Designing a nanobody against a MoaD/ThiS family protein

The target was a MoaD/ThiS family protein from Candidatus Heimdallarchaeota: MKIFVKVFATLRKKYPEVNDLNPLELDIDKDTTLAQLISKLGFEQEEVRIILVNGHKASLDDIIKEEMSIISLFPAVGGG

The starting binder was a 120-residue nanobody: EVQLVESGGGLVQAGGSLRLSCAASGFTFRINNMYWYRQAPGKEREWVAAILTGGELNYADSVKGRFTISRDNSKNTVYLQMNSLKPEDTAVYYCNVLVRLSPGRYRDYWGQGTQVTVSS

Here is the predicted structure of the unmutated complex.
């Protein structure tokens, strides 16, 4: 299953060559939860505060159902 | 080509220990995060443990304090030490890696799995 992941703010430090026009493109299993996706991308769950799936707020336990979904990850507010 | 081969599964009594191994090839092992998952009969596959390239270790709540993930970059091998095993740990255990194919493009790879059966 192909999906696209946008990472914002401090989360972009792990993926500095990726931007809004060129999101991460992932080919993953259809049974992947958002918590598993975050872990596979190398983030702690505490680093990710807001998750959007196709523009709608989602939770860590949600499974990505649709091919070509756009996942947006926003960090917890850090100092600085 | 990417290959992941798990071994070390078997039958063990509750309270016992097993050490799983996953031999990896076909990608640059030392720069990739490695993961263990498991799937019990009739259940969805669940994440168990991760070892990140920076040395950070993460565990599912259900295995914290009992399981230890480690890696040996010289052998391209990731391990799962499972102590204090319970019948609910019975599952097929899978090794997993998300490999970078090109900048911004990743693919998920899985091993064939190794069966762990914990009897009471």
């Amino acid at each position: 299953m192909k999906i696209f992941v946008k990472v914002f703010a401090t989360l972009r430090k792990k993926y500095p060559e990726v931007n809004d026009l060129n999101p991460l493109e992932l080919d993953i299993d259809k049974d992947t939860t958002l918590a598993q996706l975050i872990s596979k991308l190398g983030f702690e769950q505490e680093e990710v505060r807001i998750i959007l799936v196709n523009g709608h707020k989602a939770s860590l336990d949600d499974i990505i159902k649709e091919e070509m979904s756009i996942i947006s990850l926003f960090p917890a507010v850090g100092g600085g | 080509e990417v290959q992941l081969v798990e071994s070390g599964g078997g039958l063990v009594q509750a309270g016992g220990s097993l050490r799983l191994s996953c031999a990896a090839s076909g990608f640059t092992f030392r720069i990739n995060n490695m993961y263990w998952y498991r799937q019990a009969p009739g259940k969805e596959r669940e994440w168990v443990a991760a070892i990140l390239t920076g040395g950070e270790l993460n565990y599912a709540d259900s295995v914290k304090g009992r399981f230890t993930i480690s890696r040996d970059n010289s052998k391209n091998t990731v391990y799962l030490q499972m102590n204090s095993l319970k019948p609910e740990d019975t599952a097929v255990y899978y090794c997993n890696v998300l490999v970078r194919l090109s900048p911004g493009r990743y693919r998920d790879y899985w091993g064939q799995g190794t069966q762990v059966t914990v009897s009471s």

Numbering runs sequentially along each chain and follows no antibody scheme. The structures and binding outcomes were all computed, with no affinity measurement to back them.

The site combined an acidic stretch of the target, the strand from L24 to I28 and the loop residue D29, with a helix bearing S39 and K40. In the starting model, the binder's CDR3 ran along the strand, its G104, Y106 and D108 pairing backbone to backbone with target E25 and D27. Binder R105, R107 and R45 formed salt bridges to target E25, D27 and D29, respectively, while binder Y35, N96, L98 and D108 gathered around target K40. Each trial made one substitution in the working design, meaning the best design up to that point.

Trial 1. D108→S, in CDR3, was predicted to weaken binding. The aspartate had paired with the backbone of target D27, rested against I28 and formed a salt bridge with K40, though it lay near the like-charged D29. The serine variant could not be placed reliably. Losing the salt bridge probably cost more than easing the repulsion returned.

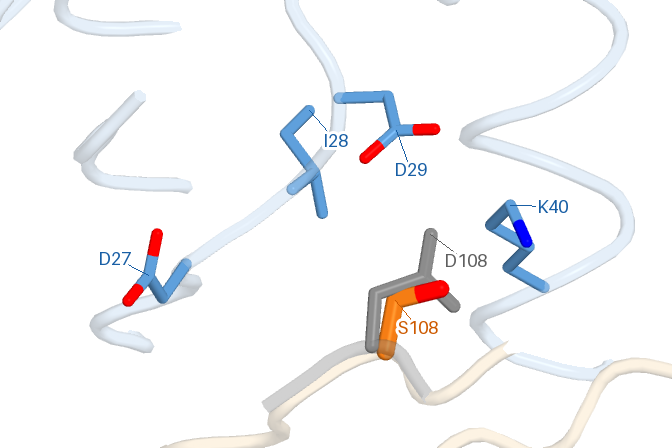
D108→S overlaid on the earlier pose, with the old side chain gray, the new one orange, and target D27, I28, D29 and K40 blue. Throughout, dashed lines are the polar contacts of just the one model drawn; a bond that most other predictions lack is treated as absent in the text.

Trial 2. Y106→D, also in CDR3, scored below the working design. The tyrosine had lain against target Y15 and L24 in the middle of the paired strand. No dependable pose emerged for the variant, but aspartate would remove that aromatic packing and bring a negative charge to an already acidic surface.

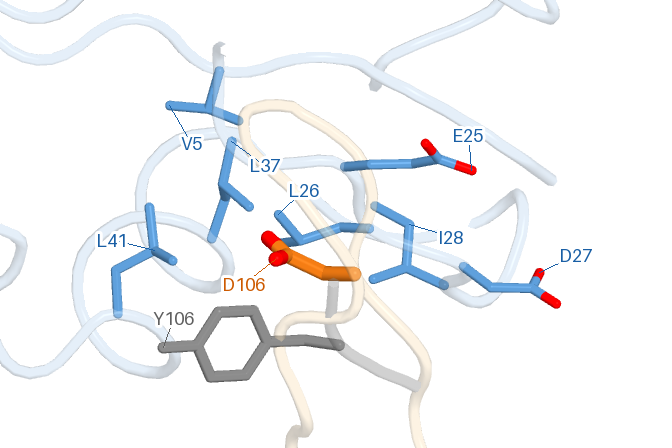
Y106→D overlaid on the earlier pose, with target residues including E25, L26, D27 and I28.

Trial 3. With N58→L, in CDR2, predicted affinity decreased. The asparagine had only grazed target E44, and the variant's binding geometry was uncertain. Leucine may have been ill suited to this polar edge, but so marginal a contact explained little.

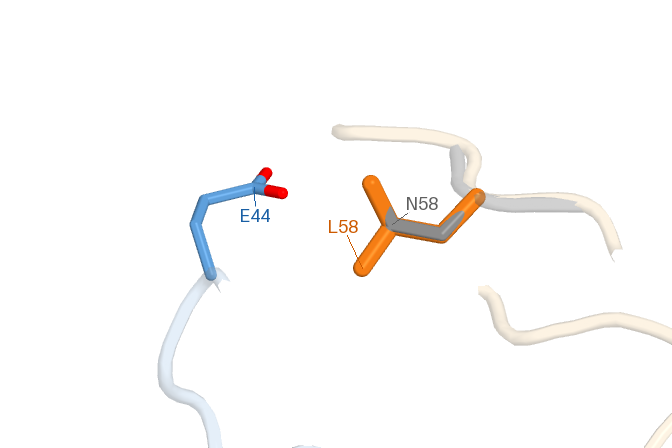
N58→L overlaid on the earlier pose, with target E44.

Trial 4. D108→G was disfavored by the calculation. Glycine could in principle keep the backbone pairing with target D27, but it offered no side chain to I28 or K40, and the complex was not modelled with confidence. As with serine, the missing carboxylate was a likely cause, perhaps compounded by a more flexible loop.

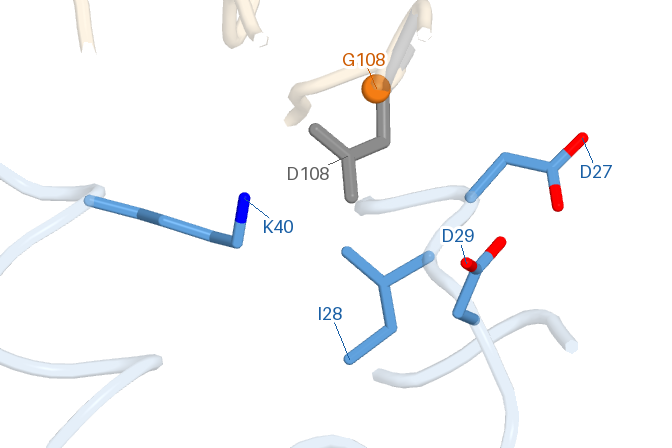
D108→G overlaid on the earlier pose, with target D27, I28, D29 and K40.

Trial 5. D108→E was predicted to strengthen binding and entered the working design. Glutamate kept the backbone pairing with target D27, the contact with I28 and the salt bridge to K40. It also packed against K40 and hydrogen-bonded to the backbone of D29, whose charge was no longer close in this model. The extra methylene seemed to let the same charge sit more comfortably.

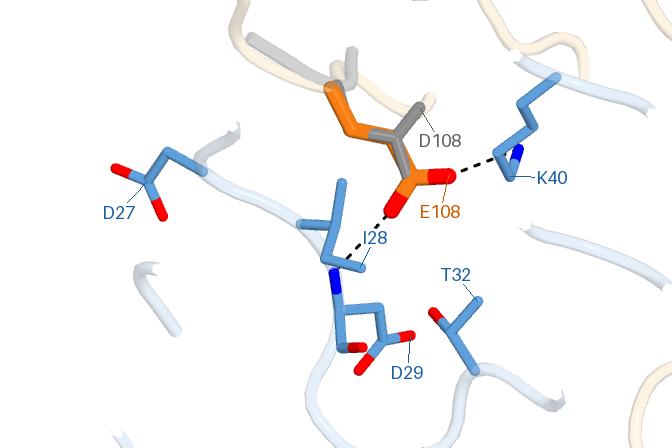
D108→E with target D27, I28, D29, T32 and K40.

Trial 6. N58→Q left predicted affinity about the same and was not kept. Where asparagine had brushed target E44, the longer amide reached S39 and made a hydrogen bond. Such a bond at the edge of an interface often gains little, since it replaces one to water.

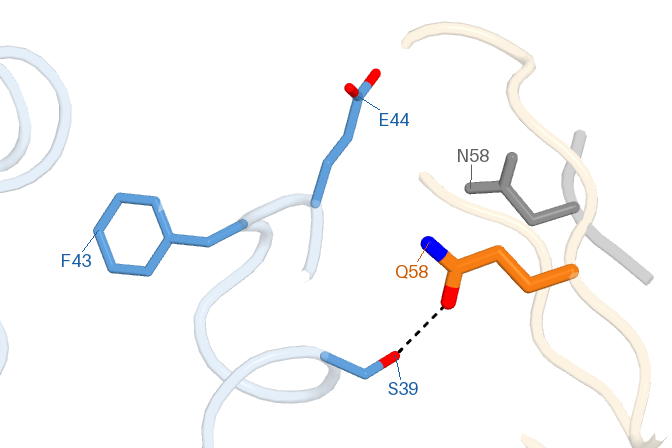
N58→Q with target S39, F43 and E44.

Trial 7. L98→D, in CDR3, scored far below the working design. The leucine had nestled against target L26 and K40, and the variant gave no trustworthy pose. A nearby lysine might seem to invite an acid, but much of a lysine is hydrocarbon, and binder E108 already paired with its charge. This position appeared to need nonpolar contact.

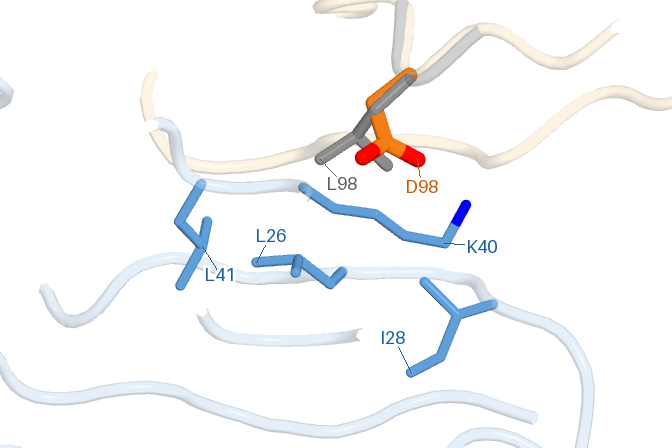
L98→D overlaid on the earlier pose, with target L26, I28, K40 and L41.

Trial 8. L98→F was strongly disfavored by the calculation. Phenylalanine preserved the hydrophobic character that leucine had presented to target L26 and K40, yet the binder could no longer be positioned with confidence. Shape presumably mattered too, with a broad, rigid ring fitting poorly where a branched chain had sat.

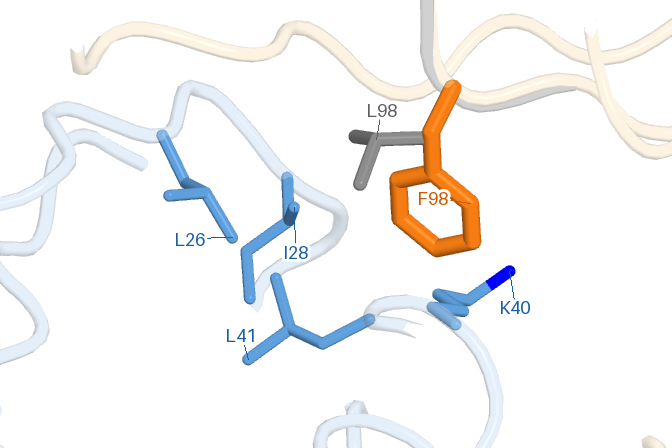
L98→F overlaid on the earlier pose, with target L26, I28, K40 and L41.

Trial 9. Predicted affinity decreased sharply with E108→R. The substitution removed the carboxylate that had bridged to target K40 and put a long, positive side chain beside that lysine. Target D29 was a conceivable partner for arginine, but no reliable pose supported this. Together with the serine and glycine results, the outcome suggested that K40 dictated the preferred charge.

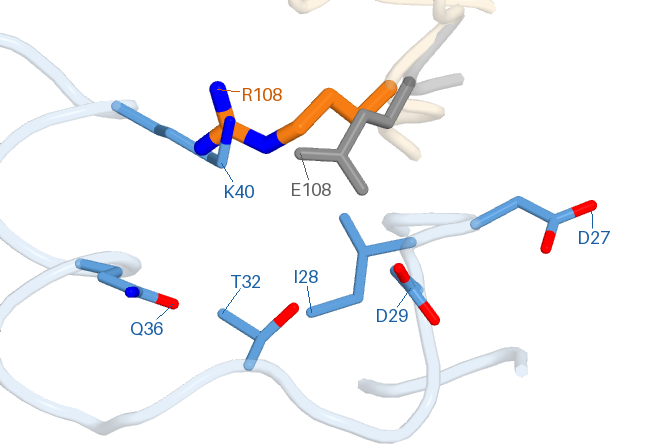
E108→R overlaid on the earlier pose, with target residues including D27, I28, D29 and K40.

Trial 10. Y35→H, in CDR1, increased predicted affinity greatly and was carried forward alongside E108. Tyrosine had hydrogen-bonded to the backbone of target S39 and K40, whereas histidine kept only the bond and packing with K40. Binder N96 also lost its bond to that lysine. In exchange, the backbone of binder R45 bonded to target Q36, and binder W47 and L52 settled against target S39 and G42. The smaller ring may have let this whole face of the nanobody seat more closely.

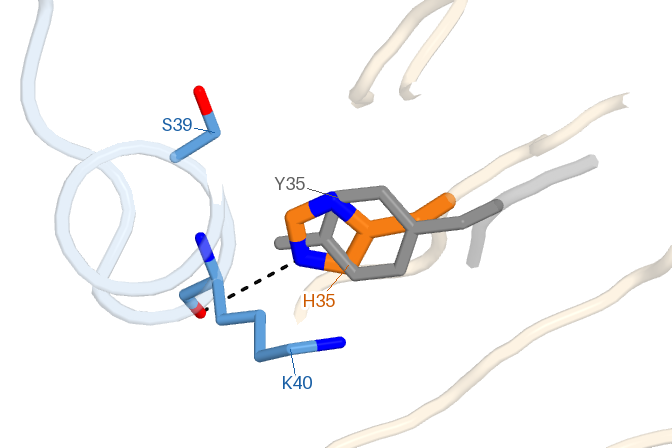
Y35→H with target S39 and K40.

Trial 11. Y106→S was predicted to be very harmful. In the working design, the tyrosine now contacted target Y15, L24 and L26 and hydrogen-bonded to E17, besides pairing with the strand. The serine variant's placement was uncertain, but so short a side chain could hardly cover that patch. As with aspartate, loss of the ring was the likely cost.

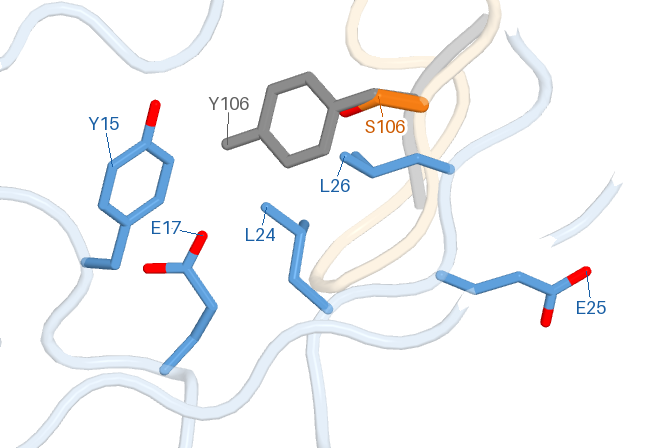
Y106→S with target Y15, E17, L24, E25 and L26.

Trial 12. N58→R scored below the working design. Asparagine had only skimmed target G42, F43 and E44, whereas arginine formed salt bridges with E44 and E47 and bonded to the G42 backbone. However, it also approached the positive target K14, and binder H35 lost its bond to the backbone of target K40. Those costs may have outweighed the attractive-looking new pairs.

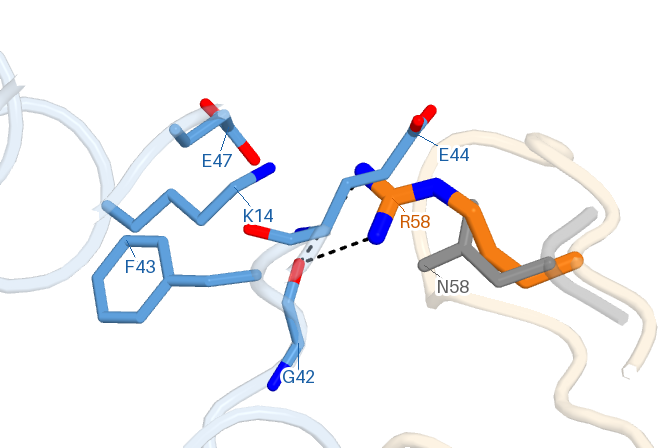
N58→R with target K14, G42, F43, E44 and E47.

Trial 13. G104→T, in CDR3, was predicted to be harmless but no real help, so glycine stayed. Backbone pairing with target E25 survived. Threonine leaned on target E17, but the hydrogen bonds to E17 from the binder's G104 backbone and Y106 disappeared, in what looked like an even trade.

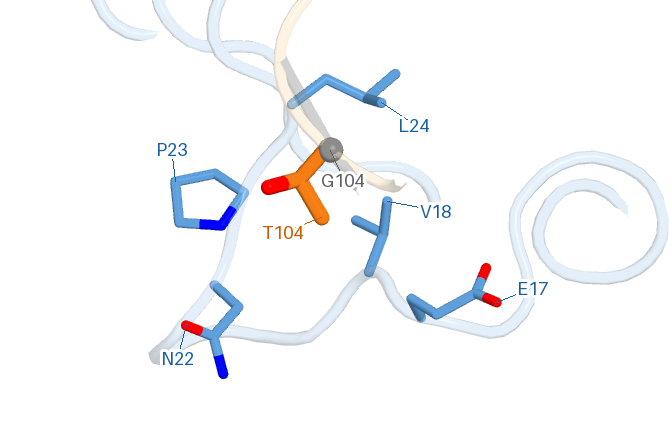
G104→T with target E17, V18, N22, P23 and L24.

Trial 14. G104→A scored about level with the working design and was not adopted. Alanine also kept the pairing with target E25 and gave up the same bonds to E17, while binder R100 gained a salt bridge to that glutamate. The position evidently had room for a side chain.

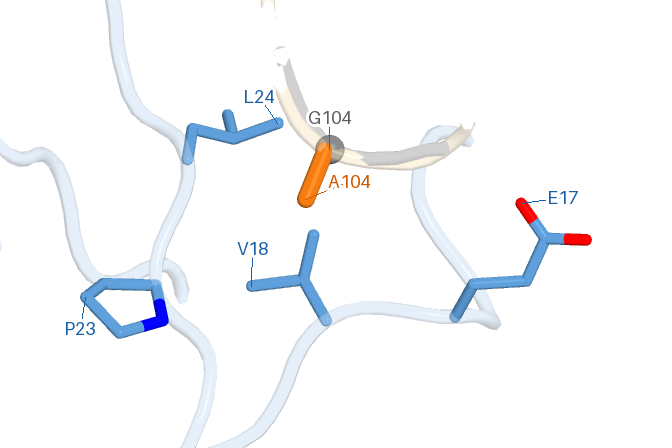
G104→A with target E17, V18, P23 and L24.

Trial 15. L98→F, now tried with H35 in place, was again predicted to weaken binding greatly. Leucine had still been lying against target L26 and K40, and the variant again lacked a credible pose. The smaller residue at binder position 35 had apparently not made the ring any easier to accommodate.

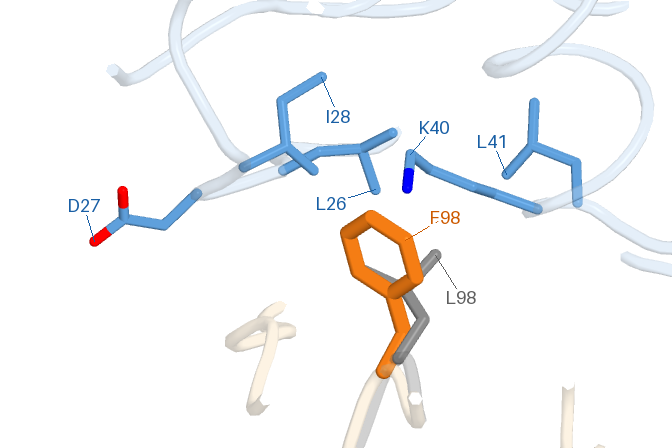
L98→F overlaid on the earlier pose, with target L26, D27, I28, K40 and L41.

Trial 16. The calculation heavily disfavored P103→L, in CDR3. Proline had scarcely reached target E17, and leucine made fuller contact with it. Yet binder G104 lost its backbone bond to target E17, and binder H35 its bond to target K40. Proline's value may have lain in holding the loop's shape, which contacts alone would not reveal.

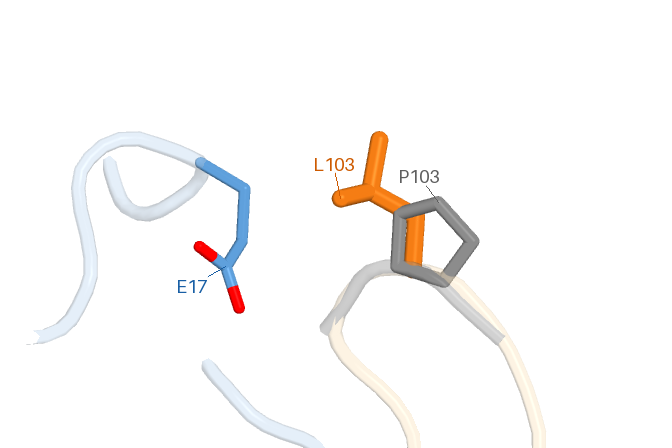
P103→L with target E17.

Trial 17. E56→T, in CDR2, brought a large decrease in predicted affinity. The glutamate had formed a salt bridge with target K14 while lying near the acidic E44 and E47. Threonine made only glancing contact with E44, and binder W47 gained a hydrogen bond to target S39. The bridge to K14 seemed worth more than that bond and the relief of repulsion together.

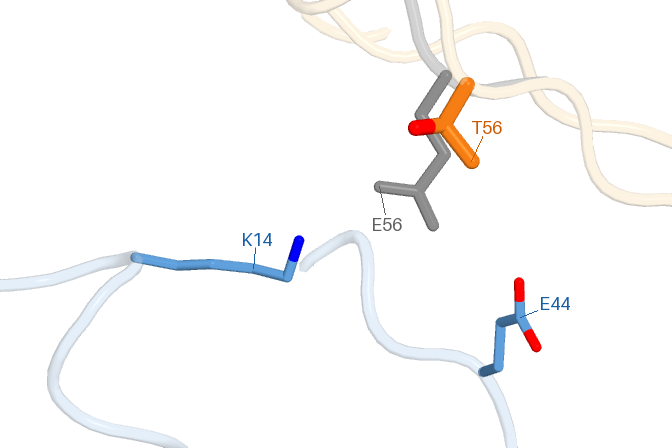
E56→T with target K14 and E44.

Trial 18. L98→R scored far below the working design. The variant could not be placed convincingly, but arginine would replace leucine's compact contact with target L26 and K40 with extra length and a positive charge beside the lysine. That acid, base and aromatic ring all fared badly pointed to a snug, nonpolar space.

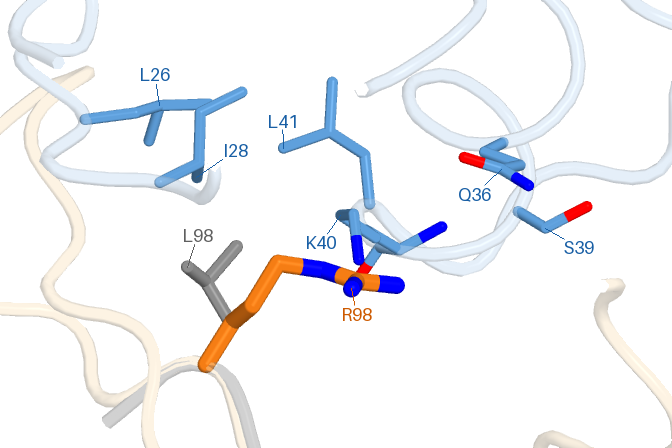
L98→R overlaid on the earlier pose, with target residues including L26, I28, K40 and L41.

Trial 19. G104→L was predicted to be helpful and joined the working design. Leucine kept the backbone pairing with target E25 and spread across E17, V18 and N22, while binder W110 regained its hydrogen bond and packing with target D29. The bonds from binder positions 104 and 106 to target E17 were lost, as with threonine and alanine. Leucine, however, probably reached enough extra surface to come out ahead.

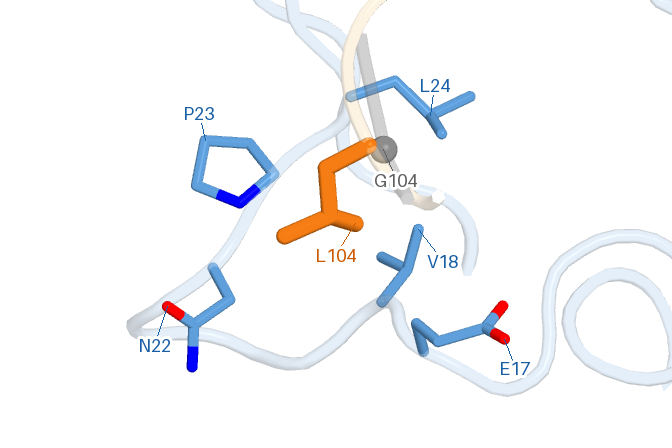
G104→L with target E17, V18, N22, P23 and L24.

The best design overall carried Y35→H, G104→L and D108→E, had a confidently predicted interface and scored far above the start: EVQLVESGGGLVQAGGSLRLSCAASGFTFRINNMHWYRQAPGKEREWVAAILTGGELNYADSVKGRFTISRDNSKNTVYLQMNSLKPEDTAVYYCNVLVRLSPLRYREYWGQGTQVTVSS

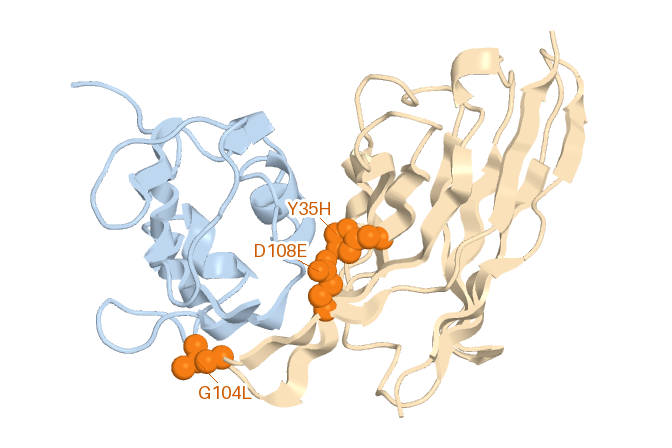
The final complex, with the target pale blue, the binder pale orange and the side chains that differ from the start as orange spheres.

For this target, the predictions favored a CDR3 paired backbone to backbone with target E25 and D27, with side chains covering the surface alongside. That meant tyrosine at binder position 106 over target Y15, L24 and L26, leucine at 104 reaching the neighboring target loop, and proline at 103, probably for shape. Binder R45, R100 and R107 complemented target D29, E17 and D27, although no trial tested them.

Around target K40, the calculation favored leucine at binder position 98, histidine over tyrosine at 35, and an acid at 108, preferably glutamate. In CDR2 it favored glutamate at 56, facing target K14, and a neutral amide at 58. Both binder acids lay near target acids in the final model, so a nearby like charge was poor grounds for removing a lysine's partner. The predictions argued against small polar residues at 106, charge or aromatic bulk at 98, leucine at 103, leucine or arginine at 58, and giving up the negative charge at 56 or 108.